A binder for this site on the universal stress protein from Actinocatenispora faces a mixed surface of helices, strands and loops. Greasy side chains lie beside charged ones, and any polar group that gets buried needs a partner to replace the water it loses.

The target sequence is: MERIPPFIVVGIDGEESSIAALRWAVPEAWAHRARVLAVHAYSEPVVGDATMMPPDTFAHAEEVQRCALEWRDTALAALPEYPEAEVEVQVRLGPAGPVLTEAACGALLLVVGSHGRHPLHRLVYGSVSHYCVGHAPCPVVAVPFHRARVDAVR

The starting design, a 63-residue minibinder, is: MRFELKRKSEDEFELEIEYNGKKLTLASIKPGDELFVFTSEGNYFVEVSEDGKELYVYEIPRR

Modelled complex:
Amino acid sequence: MERIPPFIVVGIDGEESSIAALRWAVPEAWAHRARVLAVHAYSEPVVGDATMMPPDTFAHAEEVQRCALEWRDTALAALPEYPEAEVEVQVRLGPAGPVLTEAACGALLLVVGSHGRHPLHRLVYGSVSHYCVGHAPCPVVAVPFHRARVDAVR
Amino acid sequence: MRFELKRKSEDEFELEIEYNGKKLTLASIKPGDELFVFTSEGNYFVEVSEDGKELYVYEIPRR
């Protein structure tokens, strides 16, 4: 009897398409009784360069984590019907494509944002989504940002 | 089509896909959703109309 807990990986980077991807993934994970692993790939600051201020790697990592938690909170604020959604946030050092596809090992699904535009019926790739489609160990869903939404009546 | 579309509730649809011989149901597709779905069997664009009356699935050549 296998005891691998189900999970869905979402790539986040603070762009509206990545926040939309996370918003889409939360109800989907709930339907599978899966948790969400929201992963942000980041670059380290320039290290040891005598012509620059010394990098503050601790403050940088903390800042990156704080920003990623804010992106998660933004997505969850739009989902009040899922107040107990389990969304773990991880920040990982490295290029986004490899980071996300490695995180997706054993996942049900990898979800990423896309820069697709209405009325486009063709795929519009960013470099990260192109890499993930070619390398992911599971199905990939790319969620385009939908600028032509129906505005709330205010 | 390799998809089974089912209306789950007033505001939700299910789409069954296959990846490497394993089936996965995308269970929370809602009116107004647009999704690119990449599987081992093909790549698709999925769109649900805003009023929820129509689902569009388009195969995307990806090679």

Every structure and outcome here is computed, not measured. Each candidate makes its changes to the best binder design so far and is judged against it.

## Candidate 1

Is predicted binding worse or better with leucine 35 to isoleucine and arginine 63 to glutamine?

Result: Better, and both changes are kept. In the binder's fourth strand, Ile35 rests on target Trp24 and Val141, as leucine did. Gln63, at the tail, grazes target His130, where arginine had no steady partner. Isoleucine's branching suits strands, but either change could be responsible.

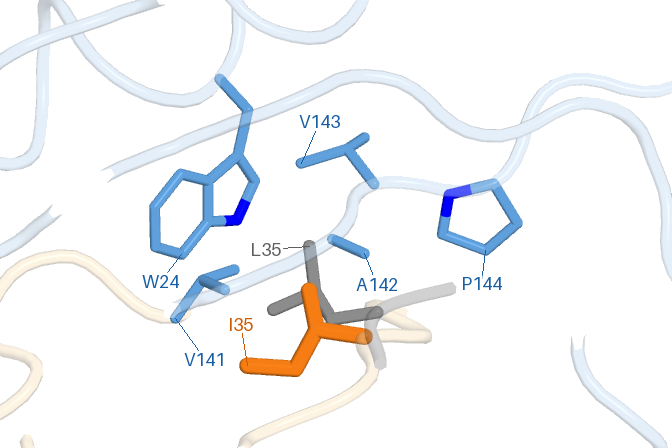
Leucine 35 to isoleucine near target Trp24 and Val141, with the old side chain gray, the new one orange and target residues blue. Only one of the repeated predictions is pictured each time, with dashes for its possible hydrogen bonds; the discussion ignores those that don't recur across predictions.

## Candidate 2

Does the variant with lysine 8 to leucine and leucine 26 to glutamate show enhanced predicted affinity?

Result: No, greatly diminished. No reliable binding arrangement emerges. Binder Lys8 only brushed target Ala31, whereas Leu26, in the third strand, lay against target Glu28. A glutamate there may be repelled by the like charge.

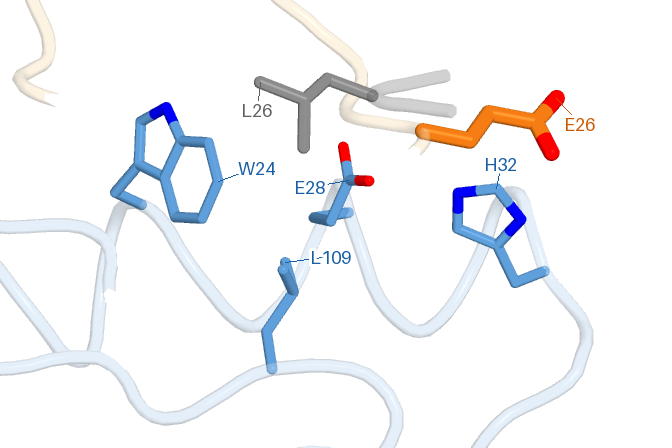
Leucine 26 to glutamate, with target Trp24, Glu28, His32 and Leu109.

## Candidate 3

Would tyrosine 19 to valine and threonine 25 to alanine be a gain or a loss for modelled binding?

Result: A large loss. In the binder's second strand, position 19 gives up a faint touch on target Pro139, while Ala25 keeps the backbone hydrogen bond to target His32. These contacts do not explain so large a drop.

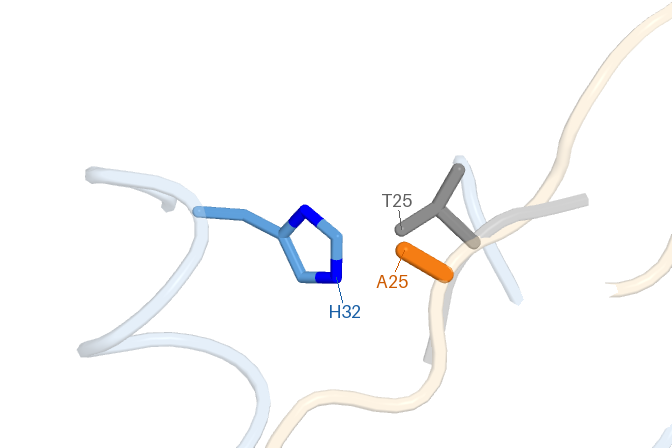
Threonine 25 to alanine beside target His32.

## Candidate 4

Is the variant with leucine 24 to methionine and phenylalanine 36 to alanine predicted to gain or lose affinity?

Result: Predicted to lose it. Binder Met24 preserves the contacts with target Leu109 and Pro139. Ala36 still hydrogen bonds to the backbone of target Ala142, but the ring's packing against target Arg117, Leu123, Ala142 and Pro144 is gone, probably the main cost.

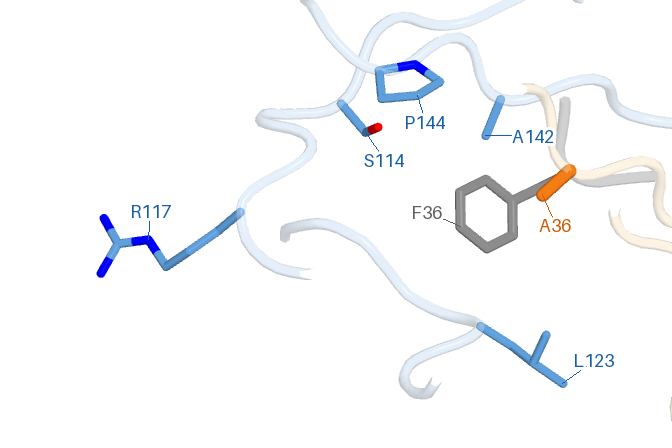
Phenylalanine 36 to alanine, with target Arg117, Leu123, Ala142 and Pro144.

## Candidate 5

Phenylalanine 36 to lysine and phenylalanine 45 to methionine would impair predicted recognition of the target. True?

Result: True. Binder Lys36 trades the ring's broad packing for contact and a hydrogen bond with target Tyr125. In the fifth strand, position 45 loses target Arg117. Flexible chains seem poor substitutes for these flat rings.

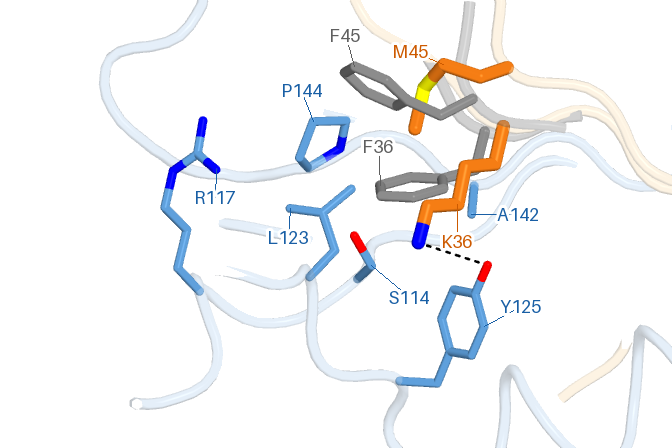
Phenylalanine 36 to lysine and phenylalanine 45 to methionine, with target Arg117, Leu123 and Tyr125.

## Candidate 6

How do isoleucine 35 to aspartate and phenylalanine 36 to tyrosine alter modelled recognition?

Result: Recognition worsens. Binder Asp35 gains a hydrogen bond to target Trp24 but puts a charge against greasy target Val141, which is probably costly. Binder Tyr36 keeps most of phenylalanine's contacts, though it loses target Arg117.

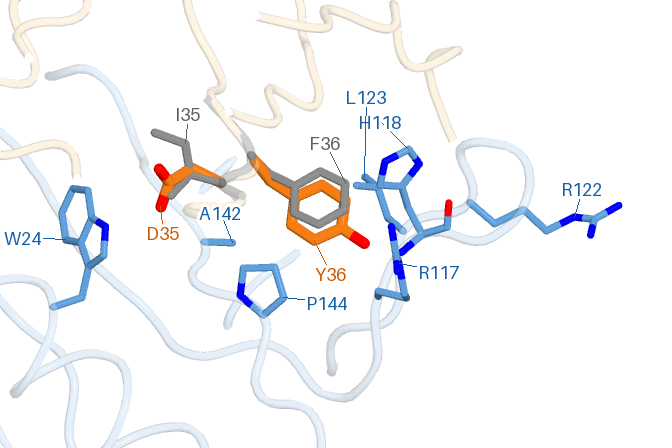
Isoleucine 35 to aspartate and phenylalanine 36 to tyrosine, with target Trp24, Arg117, Leu123 and Pro144.

## Candidate 7

Is predicted binding worse or better with serine 28 to alanine and isoleucine 29 to leucine?

Result: Better, and both loop changes carry forward. Like serine, binder Ala28 meets target Pro27 and bonds through its backbone to target Glu28. Binder Leu29 still brushes target Trp24 and now Glu28 too. Elsewhere, binder Val37 gains packing on target Val141 while Phe36 loses it on target Ala142, suggesting a subtle resettling.

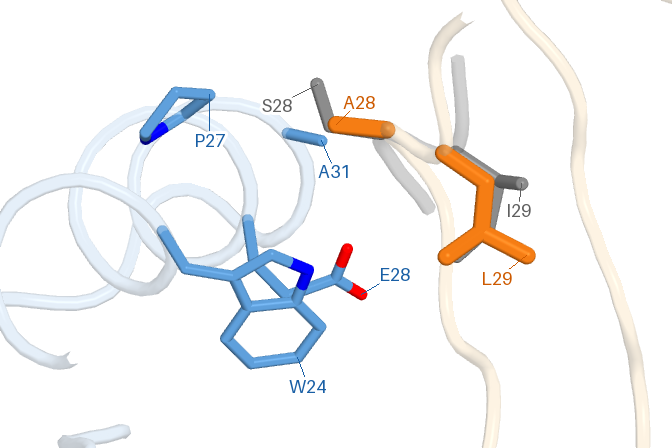
Serine 28 to alanine and isoleucine 29 to leucine, with target Trp24, Pro27 and Glu28.

## Candidate 8

Do leucine 26 to tyrosine and isoleucine 35 to valine enhance predicted affinity?

Result: No, it is sharply diminished, and the binder finds no dependable placement. Tyrosine may crowd the space beside target Glu28, and the shorter valine may cover target Trp24 and Val141 less well. Their effects cannot be separated.

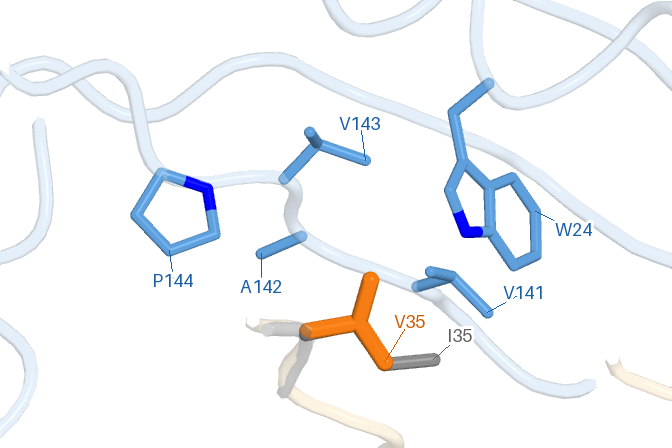
Isoleucine 35 to valine near target Trp24 and Val141.

## Candidate 9

Would phenylalanine 38 to valine and glutamine 63 to arginine be a gain or a loss for computed binding?

Result: A loss. In the binder's fourth strand, Phe38 spanned target Tyr125, Val133 and Val140. Valine keeps the backbone bond to Val140 but packs only against Val133, apparently too short for the patch. The binder's tail also loses its contact with target Tyr125.

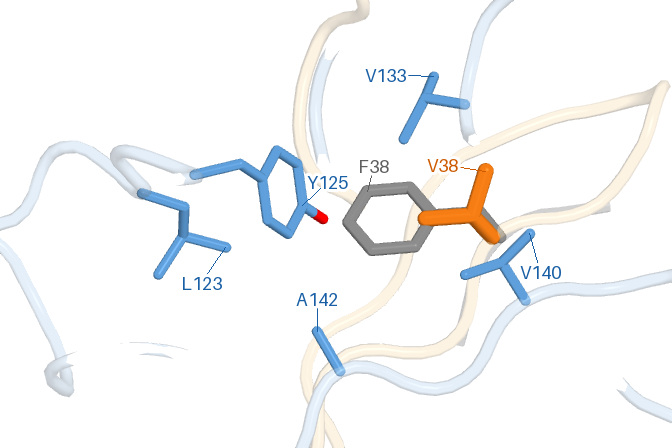
Phenylalanine 38 to valine, with target Tyr125, Val133 and Val140.

## Candidate 10

Are leucine 26 to histidine and lysine 30 to tryptophan expected to raise or lower predicted affinity?

Result: Expected to lower it greatly. The model cannot place the binder with confidence. Its loop residue Lys30 hardly reached target Pro27, so suspicion falls on replacing Leu26 with a polar ring beside target Glu28, although tryptophan's bulk may contribute.

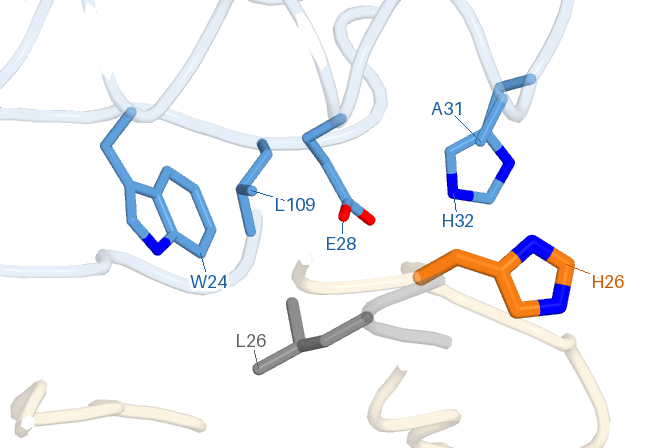
Leucine 26 to histidine, with target Trp24, Glu28 and His32.

## Candidate 11

Threonine 25 to valine and alanine 27 to serine would impair predicted recognition. True?

Result: Not true; recognition improves, and this becomes the best design so far. Binder positions 25 and 27 keep their backbone bonds to target His32 and Glu28, though valine loses threonine's packing on His32. The benefit may be indirect: binder Ala28 now presses on target Glu28, while binder Leu29 packs against target Trp24 and binder Asp33 hydrogen bonds to it.

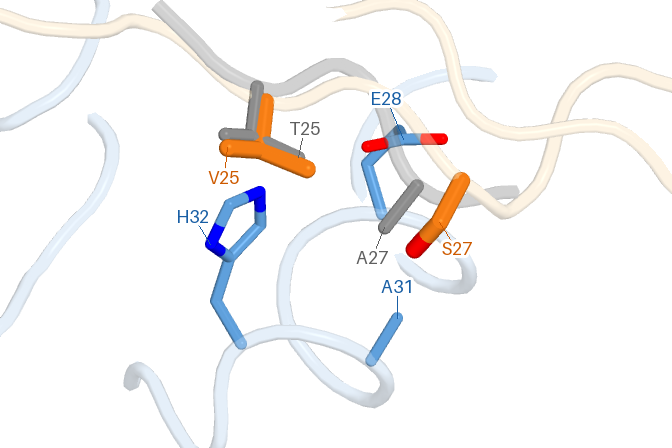
Threonine 25 to valine and alanine 27 to serine, with target Glu28, Ala31 and His32.

## Candidate 12

How do lysine 30 to aspartate and phenylalanine 36 to alanine alter modelled recognition?

Result: Recognition worsens. Binder position 30 loses only a light touch on target Trp24, but Phe36 was nestled among target Arg117, His121, Arg122, Leu123 and Pro144. Those contacts vanish, as do binder Glu34's salt bridge to Arg117 and binder Phe45's packing. The ring may organize this whole corner.

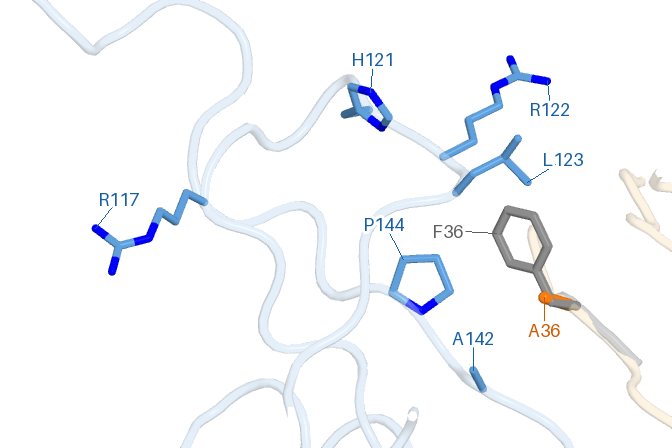
Phenylalanine 36 to alanine, with target Arg117, His121, Arg122, Leu123 and Pro144.

## Candidate 13

Is predicted binding worse or better with leucine 26 to asparagine and glutamate 50 to tryptophan?

Result: Far worse. The binder shifts, with Asn26 meeting target Trp24 and bonding through its backbone to target Glu28. Binder residues 25, 27 and 28 lose their original backbone bonds, though Val25 finds a new one to Glu28. The binder's Trp50, in a previously unengaged loop position, merely skims target Arg149. Leucine may have held this stretch in register.

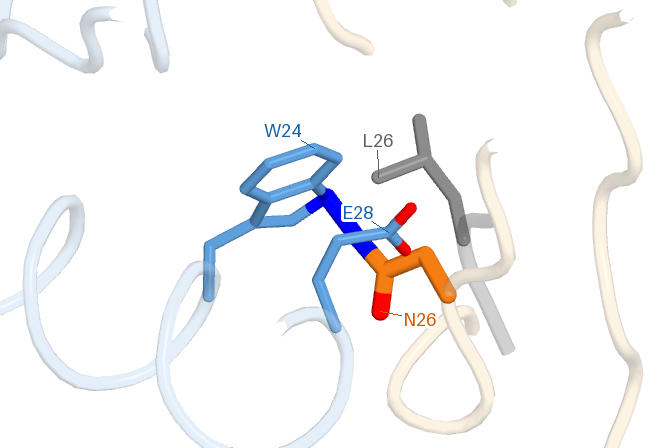
Leucine 26 to asparagine near target Trp24 and Glu28, with the old binder laid onto the new pose.

## Candidate 14

Does the variant with leucine 26 to valine and glutamate 34 to aspartate show enhanced predicted affinity?

Result: No, diminished. Binder Val26 contacts target Trp24 instead of Glu28, and binder Leu29 and Asp33 let go of Trp24. Binder Asp34 keeps the hydrogen bond to target His146 but loses the salt bridge to target Arg117. Both replacements preserve the chemistry and may simply lack the reach.

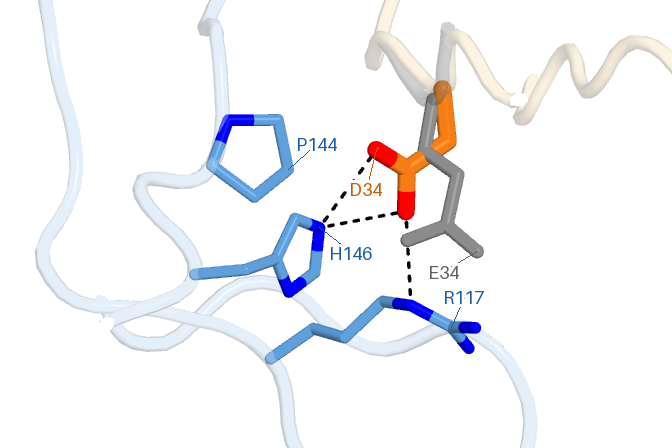
Glutamate 34 to aspartate, with target Arg117, Pro144 and His146.

## Candidate 15

Would serine 27 to methionine and valine 37 to leucine be a gain or a loss for modelled binding?

Result: A loss. Binder Met27 adds packing against target Ala31 and His32, but Leu37 only skims target Pro139, Val140 and Val141, where valine sat firmly on Val141. Binder Leu29 and Asp33 again lose target Trp24. Larger side chains may disturb the fit.

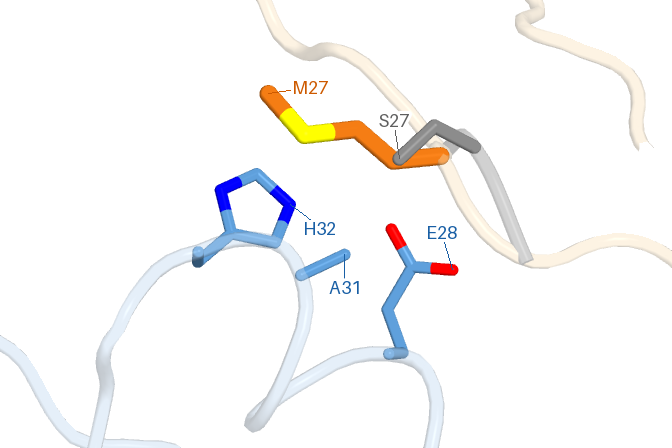
Serine 27 to methionine, with target Glu28, Ala31 and His32.

## Candidate 16

Are tyrosine 19 to histidine and phenylalanine 36 to serine likely to raise or lower predicted affinity?

Result: Expected to lower it. Binder position 19 no longer rests on target Pro139, and Ser36 retains only the backbone bond to target Ala142. Shrinking both side chains probably leaves nonpolar surface uncovered.

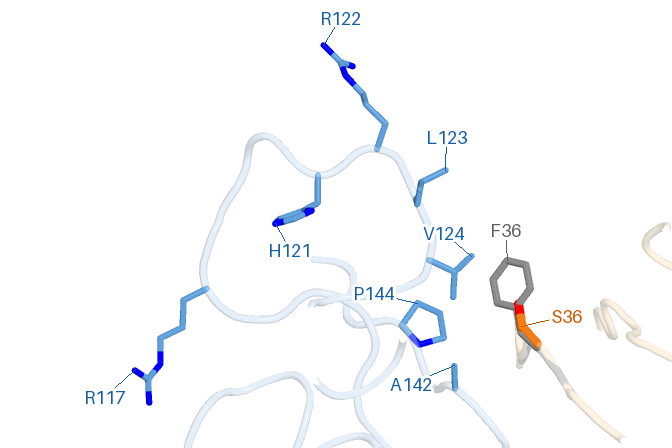
Phenylalanine 36 to serine, with target Arg117, Leu123, Ala142 and Pro144.

## Candidate 17

Valine 37 to glycine and phenylalanine 45 to asparagine would impair predicted recognition. True?

Result: True, and severely. Binder Gly37 has no side chain to cover target Val141, and its flexibility may loosen the strand that pairs with the target. Binder Asn45 loses the ring's contacts with target Arg117 and His121.

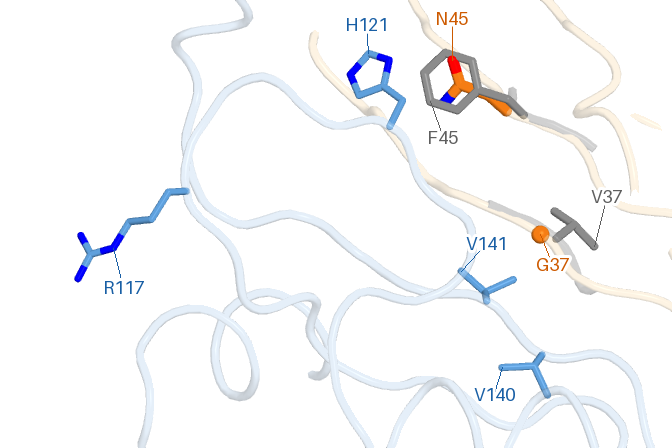
Valine 37 to glycine and phenylalanine 45 to asparagine, with target Arg117, His121, Val140 and Val141.

## Candidate 18

How do alanine 28 to phenylalanine and threonine 39 to valine alter modelled recognition?

Result: Recognition worsens greatly. Binder Val39 touches target Pro139 just as threonine did. Binder Phe28 keeps its backbone bond to target Glu28 but no longer packs against it, and binder Leu29 and Asp33 lose target Trp24. The ring may be too bulky for this loop.

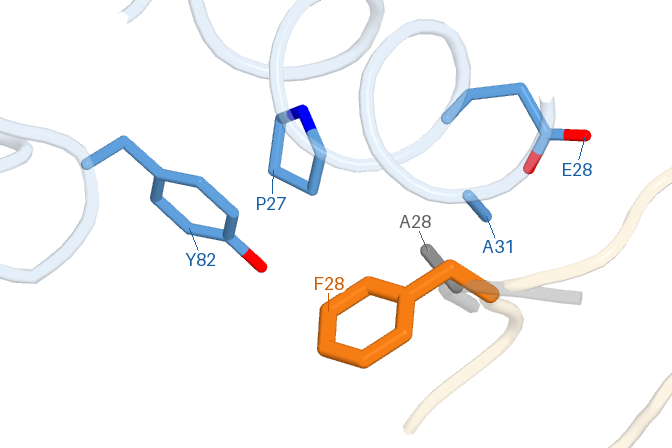
Alanine 28 to phenylalanine, with target Pro27, Glu28, Ala31 and Tyr82.

## Candidate 19

Is predicted binding worse or better with isoleucine 35 to leucine and phenylalanine 38 to histidine?

Result: Worse. Binder Leu35 keeps the same partners, target Trp24 and Val141. Binder His38 gains a hydrogen bond to target Tyr125 but loses target Leu123, and a polar ring probably suits this greasy patch less well.

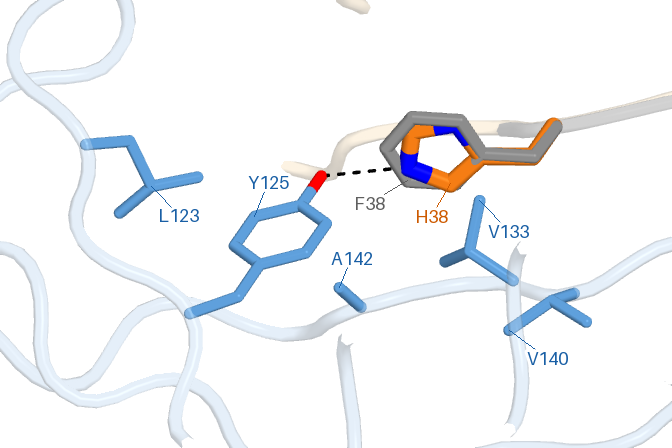
Phenylalanine 38 to histidine, with target Leu123, Tyr125, Val133 and Val140.

## What the predictions favor

The best design overall is candidate 11, which also carries the changes from candidates 1 and 7. It is predicted to bind far better than the start, with a confidently modelled interface.

Its sequence is: MRFELKRKSEDEFELEIEYNGKKLVLSALKPGDEIFVFTSEGNYFVEVSEDGKELYVYEIPRQ

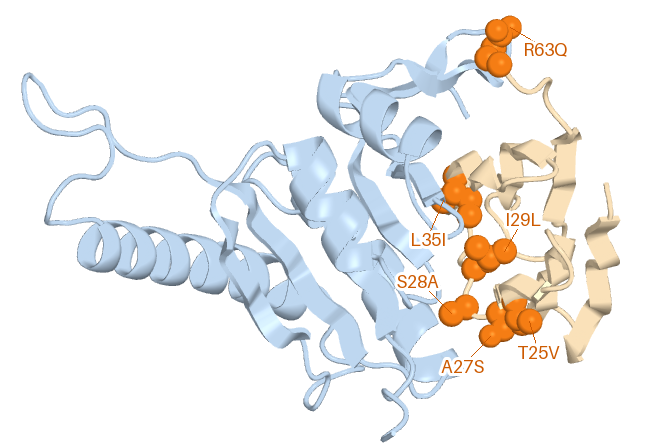
The final complex, with the target pale blue, the binder pale orange and side chains that differ from the start as orange spheres.

Changes always came in pairs, so preferences at single positions are inferences. The predictions favor a binder strand whose residues 36 and 38 hydrogen bond to the backbone of target Ala142 and Val140, with phenylalanine at both to cover the surface around target Leu123. Binder Ile35 and Val37 supply branched, nonpolar cover for target Val141. Binder Glu34 has the length to reach target Arg117, which binder Phe45 also contacts, while binder Tyr19 and Leu24 cover target Pro139.

Along the target's helix, the predictions favor backbone bonds from binder Val25, Ser27 and Ala28 to target His32 and Glu28, with leucine at 26 and small side chains at 27 and 28. Binder Leu29 and Asp33 engage target Trp24. The predictions disfavor replacing binder Leu26, removing the aromatic rings, putting glycine in the pairing strand, adding bulk at 27 or 28, and trading nonpolar packing for a polar side chain, even one that gains a hydrogen bond.